# Two binder helices on a prolyl-tRNA editing protein, one mutation at a time

The target is the prolyl-tRNA editing protein from Bacteroidota, and the binder is an 81-residue minibinder.

Target sequence: MASTELEEKRTKVYELLSNLNIDYKVYEHPPLDTIEIAQEYWKDIDAMHCKNLFFRNHKGNKHYLVIIKDTTPFVLKGLEKKLKQGKLTFGSEKRLSTYMGVKPGSVSPFGLINDGEHHVYVFMDEQLKTAEYISFHPNDNTASLVLKFSDFIKYLNYMGNKFEFISPNADID

Starting binder sequence: MDREERQALDWLLMLQSQFEGPEDEDELRVFLRYFQDFKFYVSSFSDEQLERLARRGERELSEEFRRLFRRLIRAIFRARR

Modelled complex:
């Protein structure tokens, strides 16, 4: 049985999507603690899989969620130049809890449900636009939630956080 | 270099950029989690893929991070014995 805390987190996601009339499918699995285990479960999920990276700026007063296709190389230097906020550093467990309500390993754009101040700025790989279906954890690493990409954008617009598409390999020499 | 090796190298270079970034134990734990995820990712590579990645690491990584990467590579080869 999933812990009560994790079940509560995923239930909030499901309820929100249902209230928005967004269709989704959920695949339950054990915590995907290794890449080998994750790949075994992901092969049966026909959707774009993503890396979800959470950063703070150098000063520590701004936070970013970067969503890229799992197979796309990402060069952080390009985003650092664009933002002009100094070095971007992975956000701590405390920052993830504070701004996203998630733990490392469960980082998800559905954590924006917990960002009532719309503090987190979202950057997405332009390649995500080619997906018909996209997959993320519902803030709980024992499940994978699949929805249409257009419905994911509907969700993001509803949340109200700023988001922008990027080319993750810009400025690579 | 194949697609998997390119992805691994890009991931490794991102981890290098984060190696000196953590300012406290909480940030360090997040970095170590991502480094462990990387280790798991490359643990499935063939010996030839790992050797090519290791050569690129010797050429492209900073001295301090290179030592950490070398330990990772040696640990994977030891586990295969």
């Amino acid at each position: 049985m999933a812990s009560t805390e994790l079940e509560e987190k995923r239930t909030k996601v499901y309820e929100l999507l249902s209230n928005l009339n967004i269709d989704y499918k959920v695949y339950e699995h054990p915590p995907l603690d290794t890449i080998e285990i994750a790949q075994e479960y992901w092969k049966d999920i026909d959707a774009m899989h993503c890396k979800n990276l959470f950063f703070r700026n150098h000063k520590g007063n701004k936070h970013y969620l970067v969503i890229i296709k799992d197979t796309t190389p990402f060069v952080l230097k390009g985003l650092e130049k664009k933002l002009k906020q100094g070095k971007l550093t992975f956000g701590s467990e405390k920052r993830l809890s504070t701004y996203m309500g998630v733990k490392p390993g469960s980082v998800s754009p559905f954590g924006l449900i917990n960002d009532g101040e719309h503090h987190v700025y979202v950057f997405m790989d332009e390649q995500l636009k080619t997906a018909e279906y996209i997959s993320f954890h519902p803030n709980d690493n024992t499940a994978s939630l699949v929805l249409k990409f257009s419905d994911f954008i509907k969700y993001l617009n509803y949340m109200g956080n700023k988001f922008e598409f990027i080319s993750p390999n810009a400025d690579i020499d | 270099m194949d697609r998997e090796e390119r992805q691994a190298l890009d991931w490794l270079l991102m981890l290098q950029s984060q190696f000196e970034g953590p300012e406290d134990e909480d940030e360090l734990r997040v970095f170590l989690r991502y480094f462990q995820d990387f280790k798991f990712y490359v643990s499935s590579f063939s010996d030839e893929q790992l050797e090519r990645l290791a050569r690129r690491g010797e050429r492209e990584l900073s001295e301090e991070f290179r030592r950490l990467f070398r330990r990772l590579i040696r640990a994977i080869f030891r586990a295969r014995r």

Every structure and every binding result below was computed; nothing was measured in the lab.

## Helix 2, along I35, R56 and P104

The first candidate carried F40R, on the binder's second helix, and its predicted binding was weaker than the starting design's. F40 had been resting against the target's T34 and I35. With arginine there, the model no longer settled on a reliable placement for the binder, so there are no new contacts to compare. A plausible reason is that a charged side chain was a poor replacement for an aromatic one beside I35, at least in this version of the binder. The starting design remained the current lead.

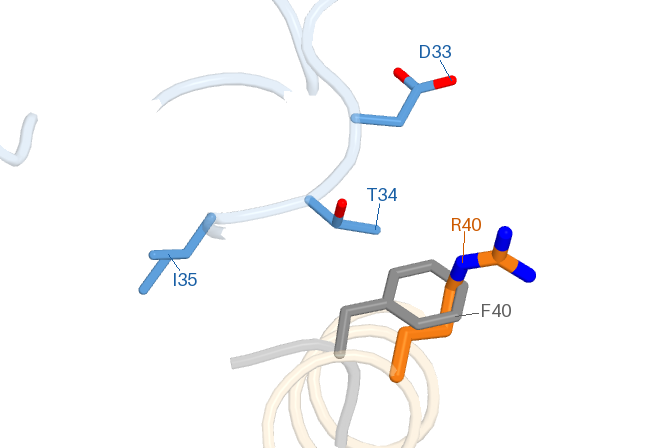
F40R on the binder, with the old side chain in gray, the new one in orange and target residues D33, T34 and I35 in blue. The close-ups each come from a single predicted structure, whose polar contacts are dashed; a bond that most other predictions lack is treated as absent in the text.

The next candidate tested E27V, also on helix 2, and predicted binding was again weaker. E27 had formed a salt bridge with the target's R56 while also touching S92. Valine has no charge to offer R56, and losing that attraction probably hurt. The model gave no dependable placement for this variant either, so its actual contacts are unknown. The lead did not change.

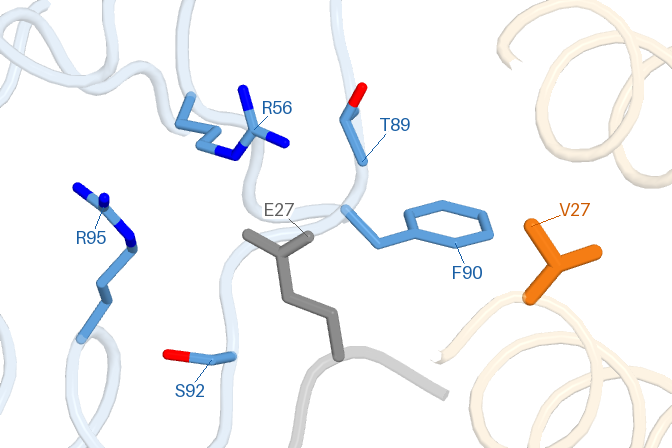
E27V laid onto the earlier design's pose, near target residues R56, T89, F90, S92 and R95.

R33Y came next, in the middle of helix 2, and this candidate had stronger predicted binding. R33 had only been near the target's P104 and G105, without much contact. Y33 sat firmly against both. An aromatic ring is a good match for a proline surface, which may be why the swap helped. It did so despite losses on helix 1, where Q7 gave up a hydrogen bond to the backbone of T71 and D10 moved off P73. R33Y was kept and became the current lead.

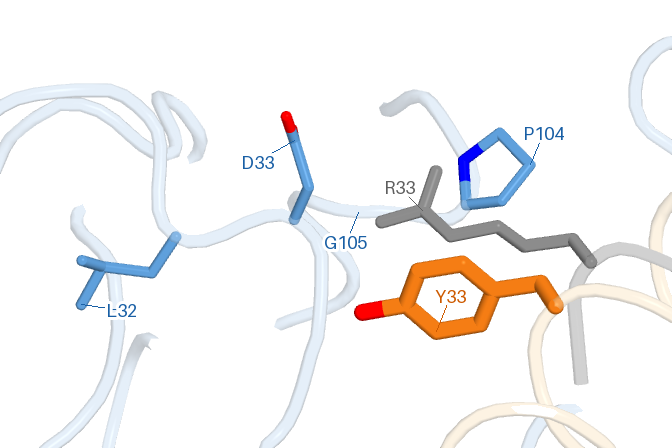
R33Y on the binder, facing target residues L32, D33, P104 and G105.

## The middle of both helices, around F90, K51 and P104

On helix 1, the mutation Q18M gave weaker predicted binding than the current lead. The side chain of Q18 had hydrogen-bonded to the backbone of the target's L88 and F90 while lying against T89 and F90. M18 touched more of the target, reaching F55, L76, L88, T89 and F90, but it could not make those hydrogen bonds. The likely lesson is that extra greasy contact did not pay for the lost polar ones. Elsewhere, the binder's R6 picked up a salt bridge with D173, which evidently wasn't enough to compensate. The lead kept its glutamine.

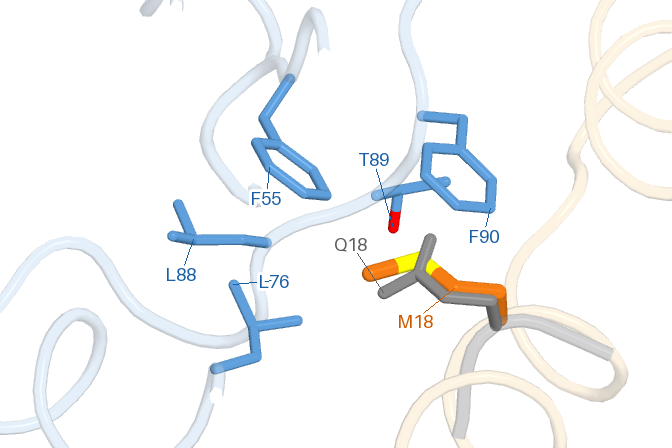
Q18M on the binder, among target residues F55, L76, L88, T89 and F90.

Y33F then revisited position 33 by removing only the tyrosine's hydroxyl group, and predicted binding was about unchanged. F33 stayed against the target's P104 and G105, just as Y33 had. The ring therefore seems to matter more here than the hydroxyl. Two side effects appeared: the binder's Y41 gained contact with P73, and W11 lost its contact with K51. Y33 stayed in the lead.

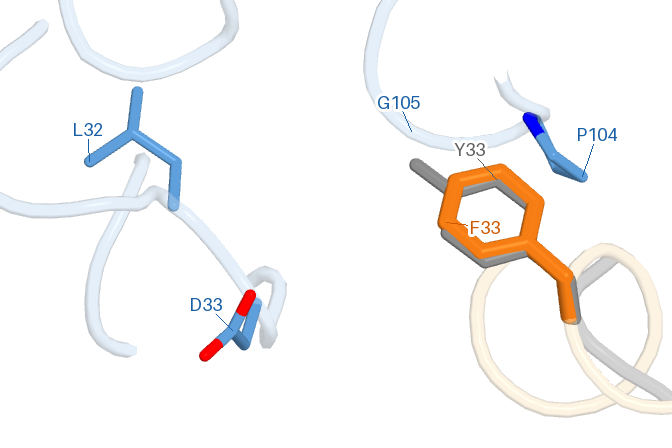
Y33F on the binder, beside target residues L32, D33, P104 and G105.

At position 11 on helix 1, W11D weakened predicted binding. W11 had been lying against the target's K51 and P73. No reliable placement came out for the aspartate version, so what D11 might have touched can't be said. Aspartate is small and charged, and it probably could not replace the broad aromatic surface of tryptophan. The tryptophan stayed.

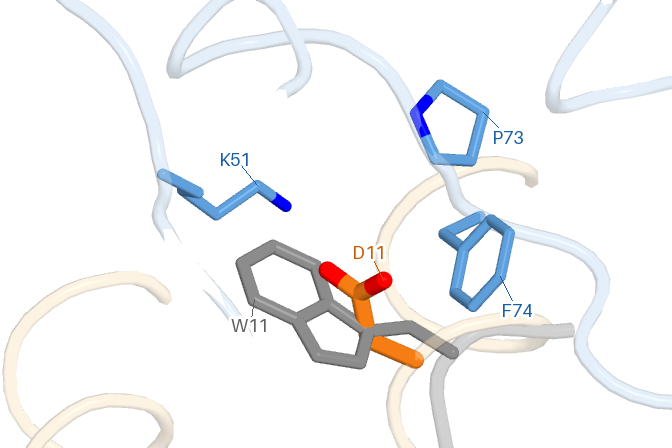
W11D on the binder, near target residues K51, P73 and F74.

S17T, further along helix 1, left predicted binding about the same. S17 had used its own backbone, not its side chain, to hydrogen-bond to the target's K87. In the new model that bond was gone, and T17 was merely close to L76 and K87. Meanwhile Q7 regained its hydrogen bond to the backbone of T71, and D10 went back against P73. Those gains may have offset the loss, though the contacts can't settle it. The lead kept S17.

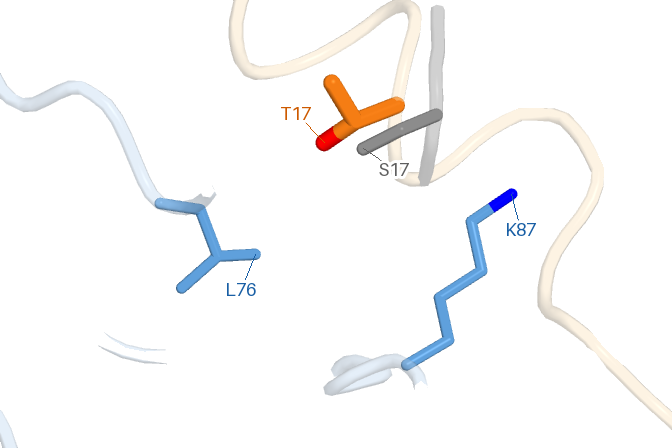
S17T on the binder, close to target residues L76 and K87.

Q36I replaced a polar side chain with a greasy one on helix 2, and predicted binding was about unchanged. Neither Q36 nor I36 held any steady contact with the target in these models, which fits the flat result. The one difference elsewhere was that W11 came to rest on the target's L53. The glutamine was retained.

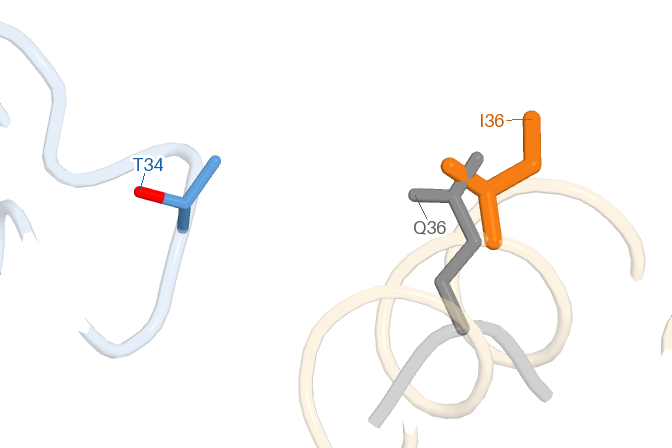
Q36I on the binder, with target residue T34 nearby.

With L15F, on helix 1, predicted binding also came out about even with the lead. L15 had been only loosely near the target's F90, while F15 pressed against it, and the binder's F31 did so as well. More aromatic contact at F90 would be expected to help, yet it brought no clear gain, and the contacts don't show why. L15 stayed.

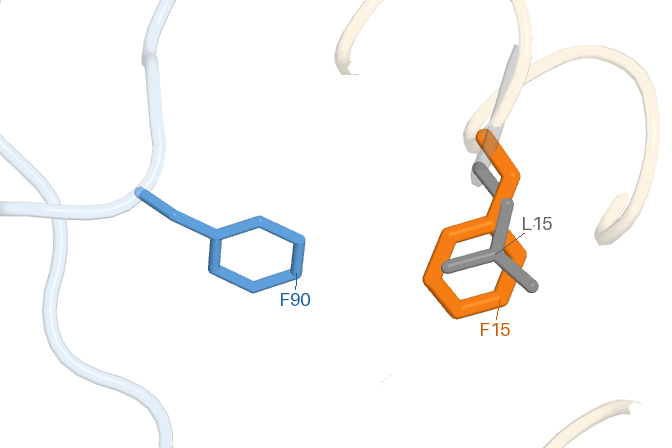
L15F on the binder, facing target residue F90.

Q36K tested a positive charge at position 36, and predicted binding was about the same once more. As with the isoleucine, the lysine had no lasting contact with the target. In this version of the binder, then, position 36 tolerated polar, greasy and charged side chains alike. The lead still carried Q36.

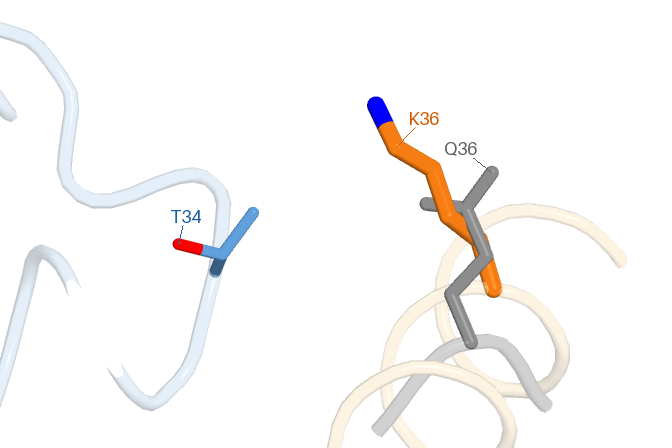
Q36K on the binder, with target residue T34 nearby.

## The start of helix 1, beside K51, D70 and P73

Q7N shortened a side chain by one carbon while keeping its amide group, and predicted binding was stronger. In the current lead, Q7 had been lying against the target's P73. N7 instead hydrogen-bonded to K51 and to the backbone of D70, and it also touched T71. The shorter amide appears better suited to this polar patch. Nearby on the same helix, D10 gained contact with P73 and M14 with L53. Q7N was carried forward, so the current lead now had both N7 and Y33.

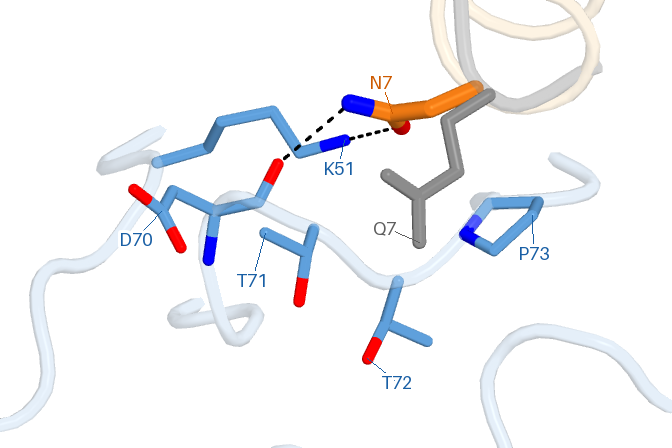
Q7N on the binder, with the old binder laid onto the new pose, around target residues K51, D70, T71, T72 and P73.

W11E brought the other acidic residue to position 11, and predicted binding was weaker. W11 had been packed against the target's K51. E11 lay against P73 instead and hydrogen-bonded to the backbone of F74, but N7 lost its contacts with K51, D70 and T71. An acid might have been expected to pair with the positive K51, yet neither aspartate nor glutamate matched tryptophan here, so the aromatic surface probably counts for more. W11 remained in the lead.

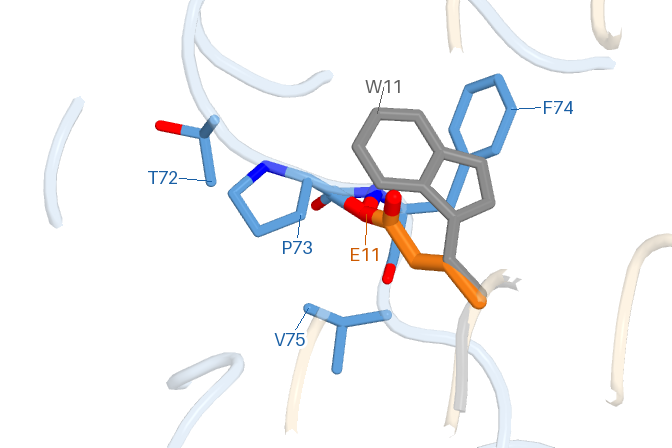
W11E on the binder, with the old binder laid onto the new pose, near target residues T72, P73, F74 and V75.

## Back on helix 2, by F90 and W42

F31R, on helix 2, gave weaker predicted binding. F31 had been only marginally in contact with the target's F90, and R31 had no steady contact at all. N7 again lost its hydrogen bonds to K51 and the backbone of D70, along with its contact with T71, while F40 gained contact with the target's Q39. Putting a charge where an aromatic residue had sat near F90 may have been unfavorable, but so small a local change doesn't fully explain the result. F31 was kept.

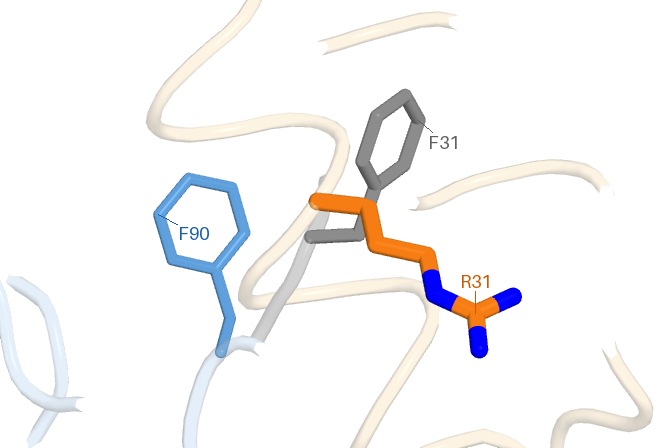
F31R on the binder, close to target residue F90.

F40R was then tested again, this time on a lead carrying Y33 and N7, and predicted binding was far stronger. F40 had been touching the target's D33, T34, I35, A38 and W42. R40 kept its contact with T34, I35 and W42 and added a hydrogen bond to the backbone of L32. Arginine can combine a long side chain with a polar end, which may suit this mixed surface. The same mutation had looked unfavorable on the starting design, so its benefit seems to depend on the rest of the binder. Whether Y33, N7 or both made the difference was not tested. F40R joined the lead.

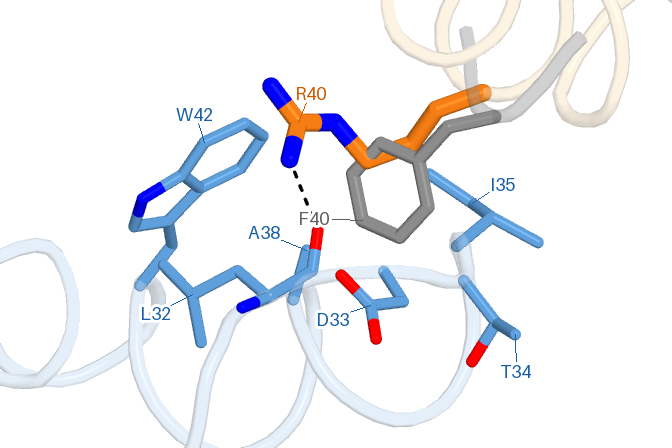
F40R on the binder, among target residues L32, D33, T34, I35, A38 and W42.

## The end of helix 1 and the loop at position 62

G21R, at the end of helix 1, made predicted binding far weaker. G21 had been just within reach of the target's K87, and R21 had no steady contact. The whole binder shifted on the target: N7 lost its bonds to K51 and the backbone of D70, and R6 came away from P73. New contacts formed between R3 and I172, D10 and K77, and N7 and the backbone of F74, but they did not make up for it. Swapping glycine for a bulky side chain probably disturbed the fit. G21 stayed.

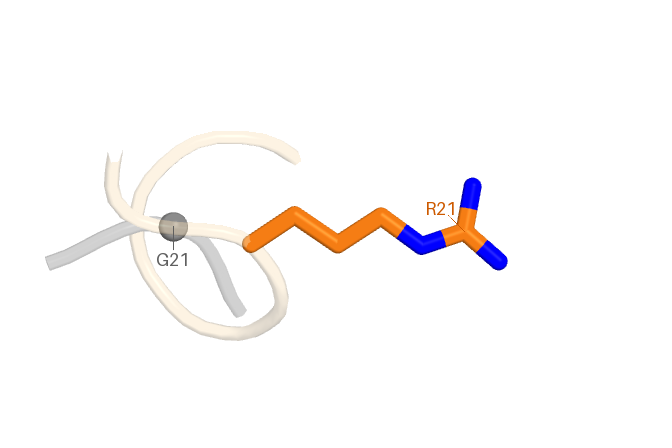
G21R on the binder, with the old binder laid onto the new pose and no target residue close enough to be drawn.

S62L changed a loop residue away from the interface, and predicted binding was about unchanged. Neither S62 nor L62 held any steady contact with the target, so the result is unsurprising. The serine was kept.

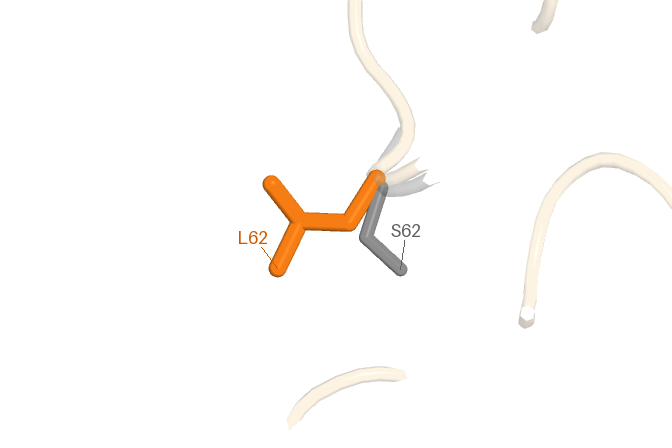
S62L on the binder, with no target residue close enough to be drawn.

## The best design

The overall best was the lead carrying R33Y, Q7N and F40R, with far stronger predicted binding than the starting design.

Final binder sequence: MDREERNALDWLLMLQSQFEGPEDEDELRVFLYYFQDFKRYVSSFSDEQLERLARRGERELSEEFRRLFRRLIRAIFRARR

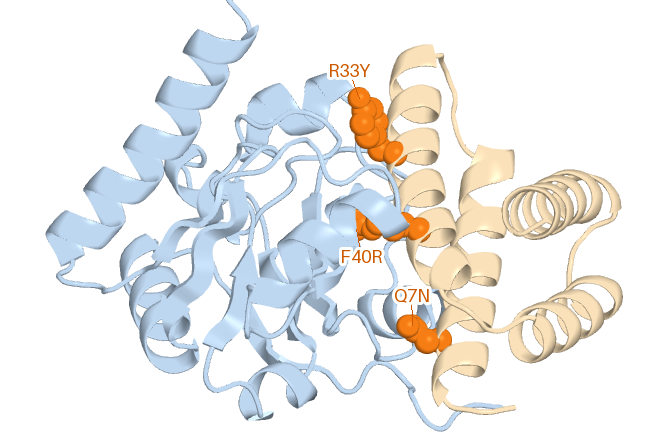
The whole final complex, with the target in pale blue, the binder in pale orange and the side chains that differ from the start shown as orange spheres.

## What this target wants from a binder

The predictions favor two helices that combine aromatic contact with well-placed polar groups. On helix 1, they favor asparagine at position 7, facing K51 and D70, and tryptophan at position 11 rather than an acid. Glutamine at position 18 is worth keeping for its bonds to the backbone of L88 and F90; greasy contact alone did not replace it.

On helix 2, position 27 favors a negative charge to meet R56, though only valine was tried against it. Position 33 wants an aromatic ring against P104, and tyrosine and phenylalanine looked equivalent. Position 40 favors arginine near L32, I35 and W42, but only in a binder that already has Y33 and N7; on the starting design it looked harmful.

The predictions also advise against a bulky, charged residue at position 21 and, less explicably, arginine at position 31. Positions 15, 17 and 62 accepted the single change tried at each. Position 36 accepted two, but in the final model Q36 bonds to the backbone of D33, so that freedom may no longer hold.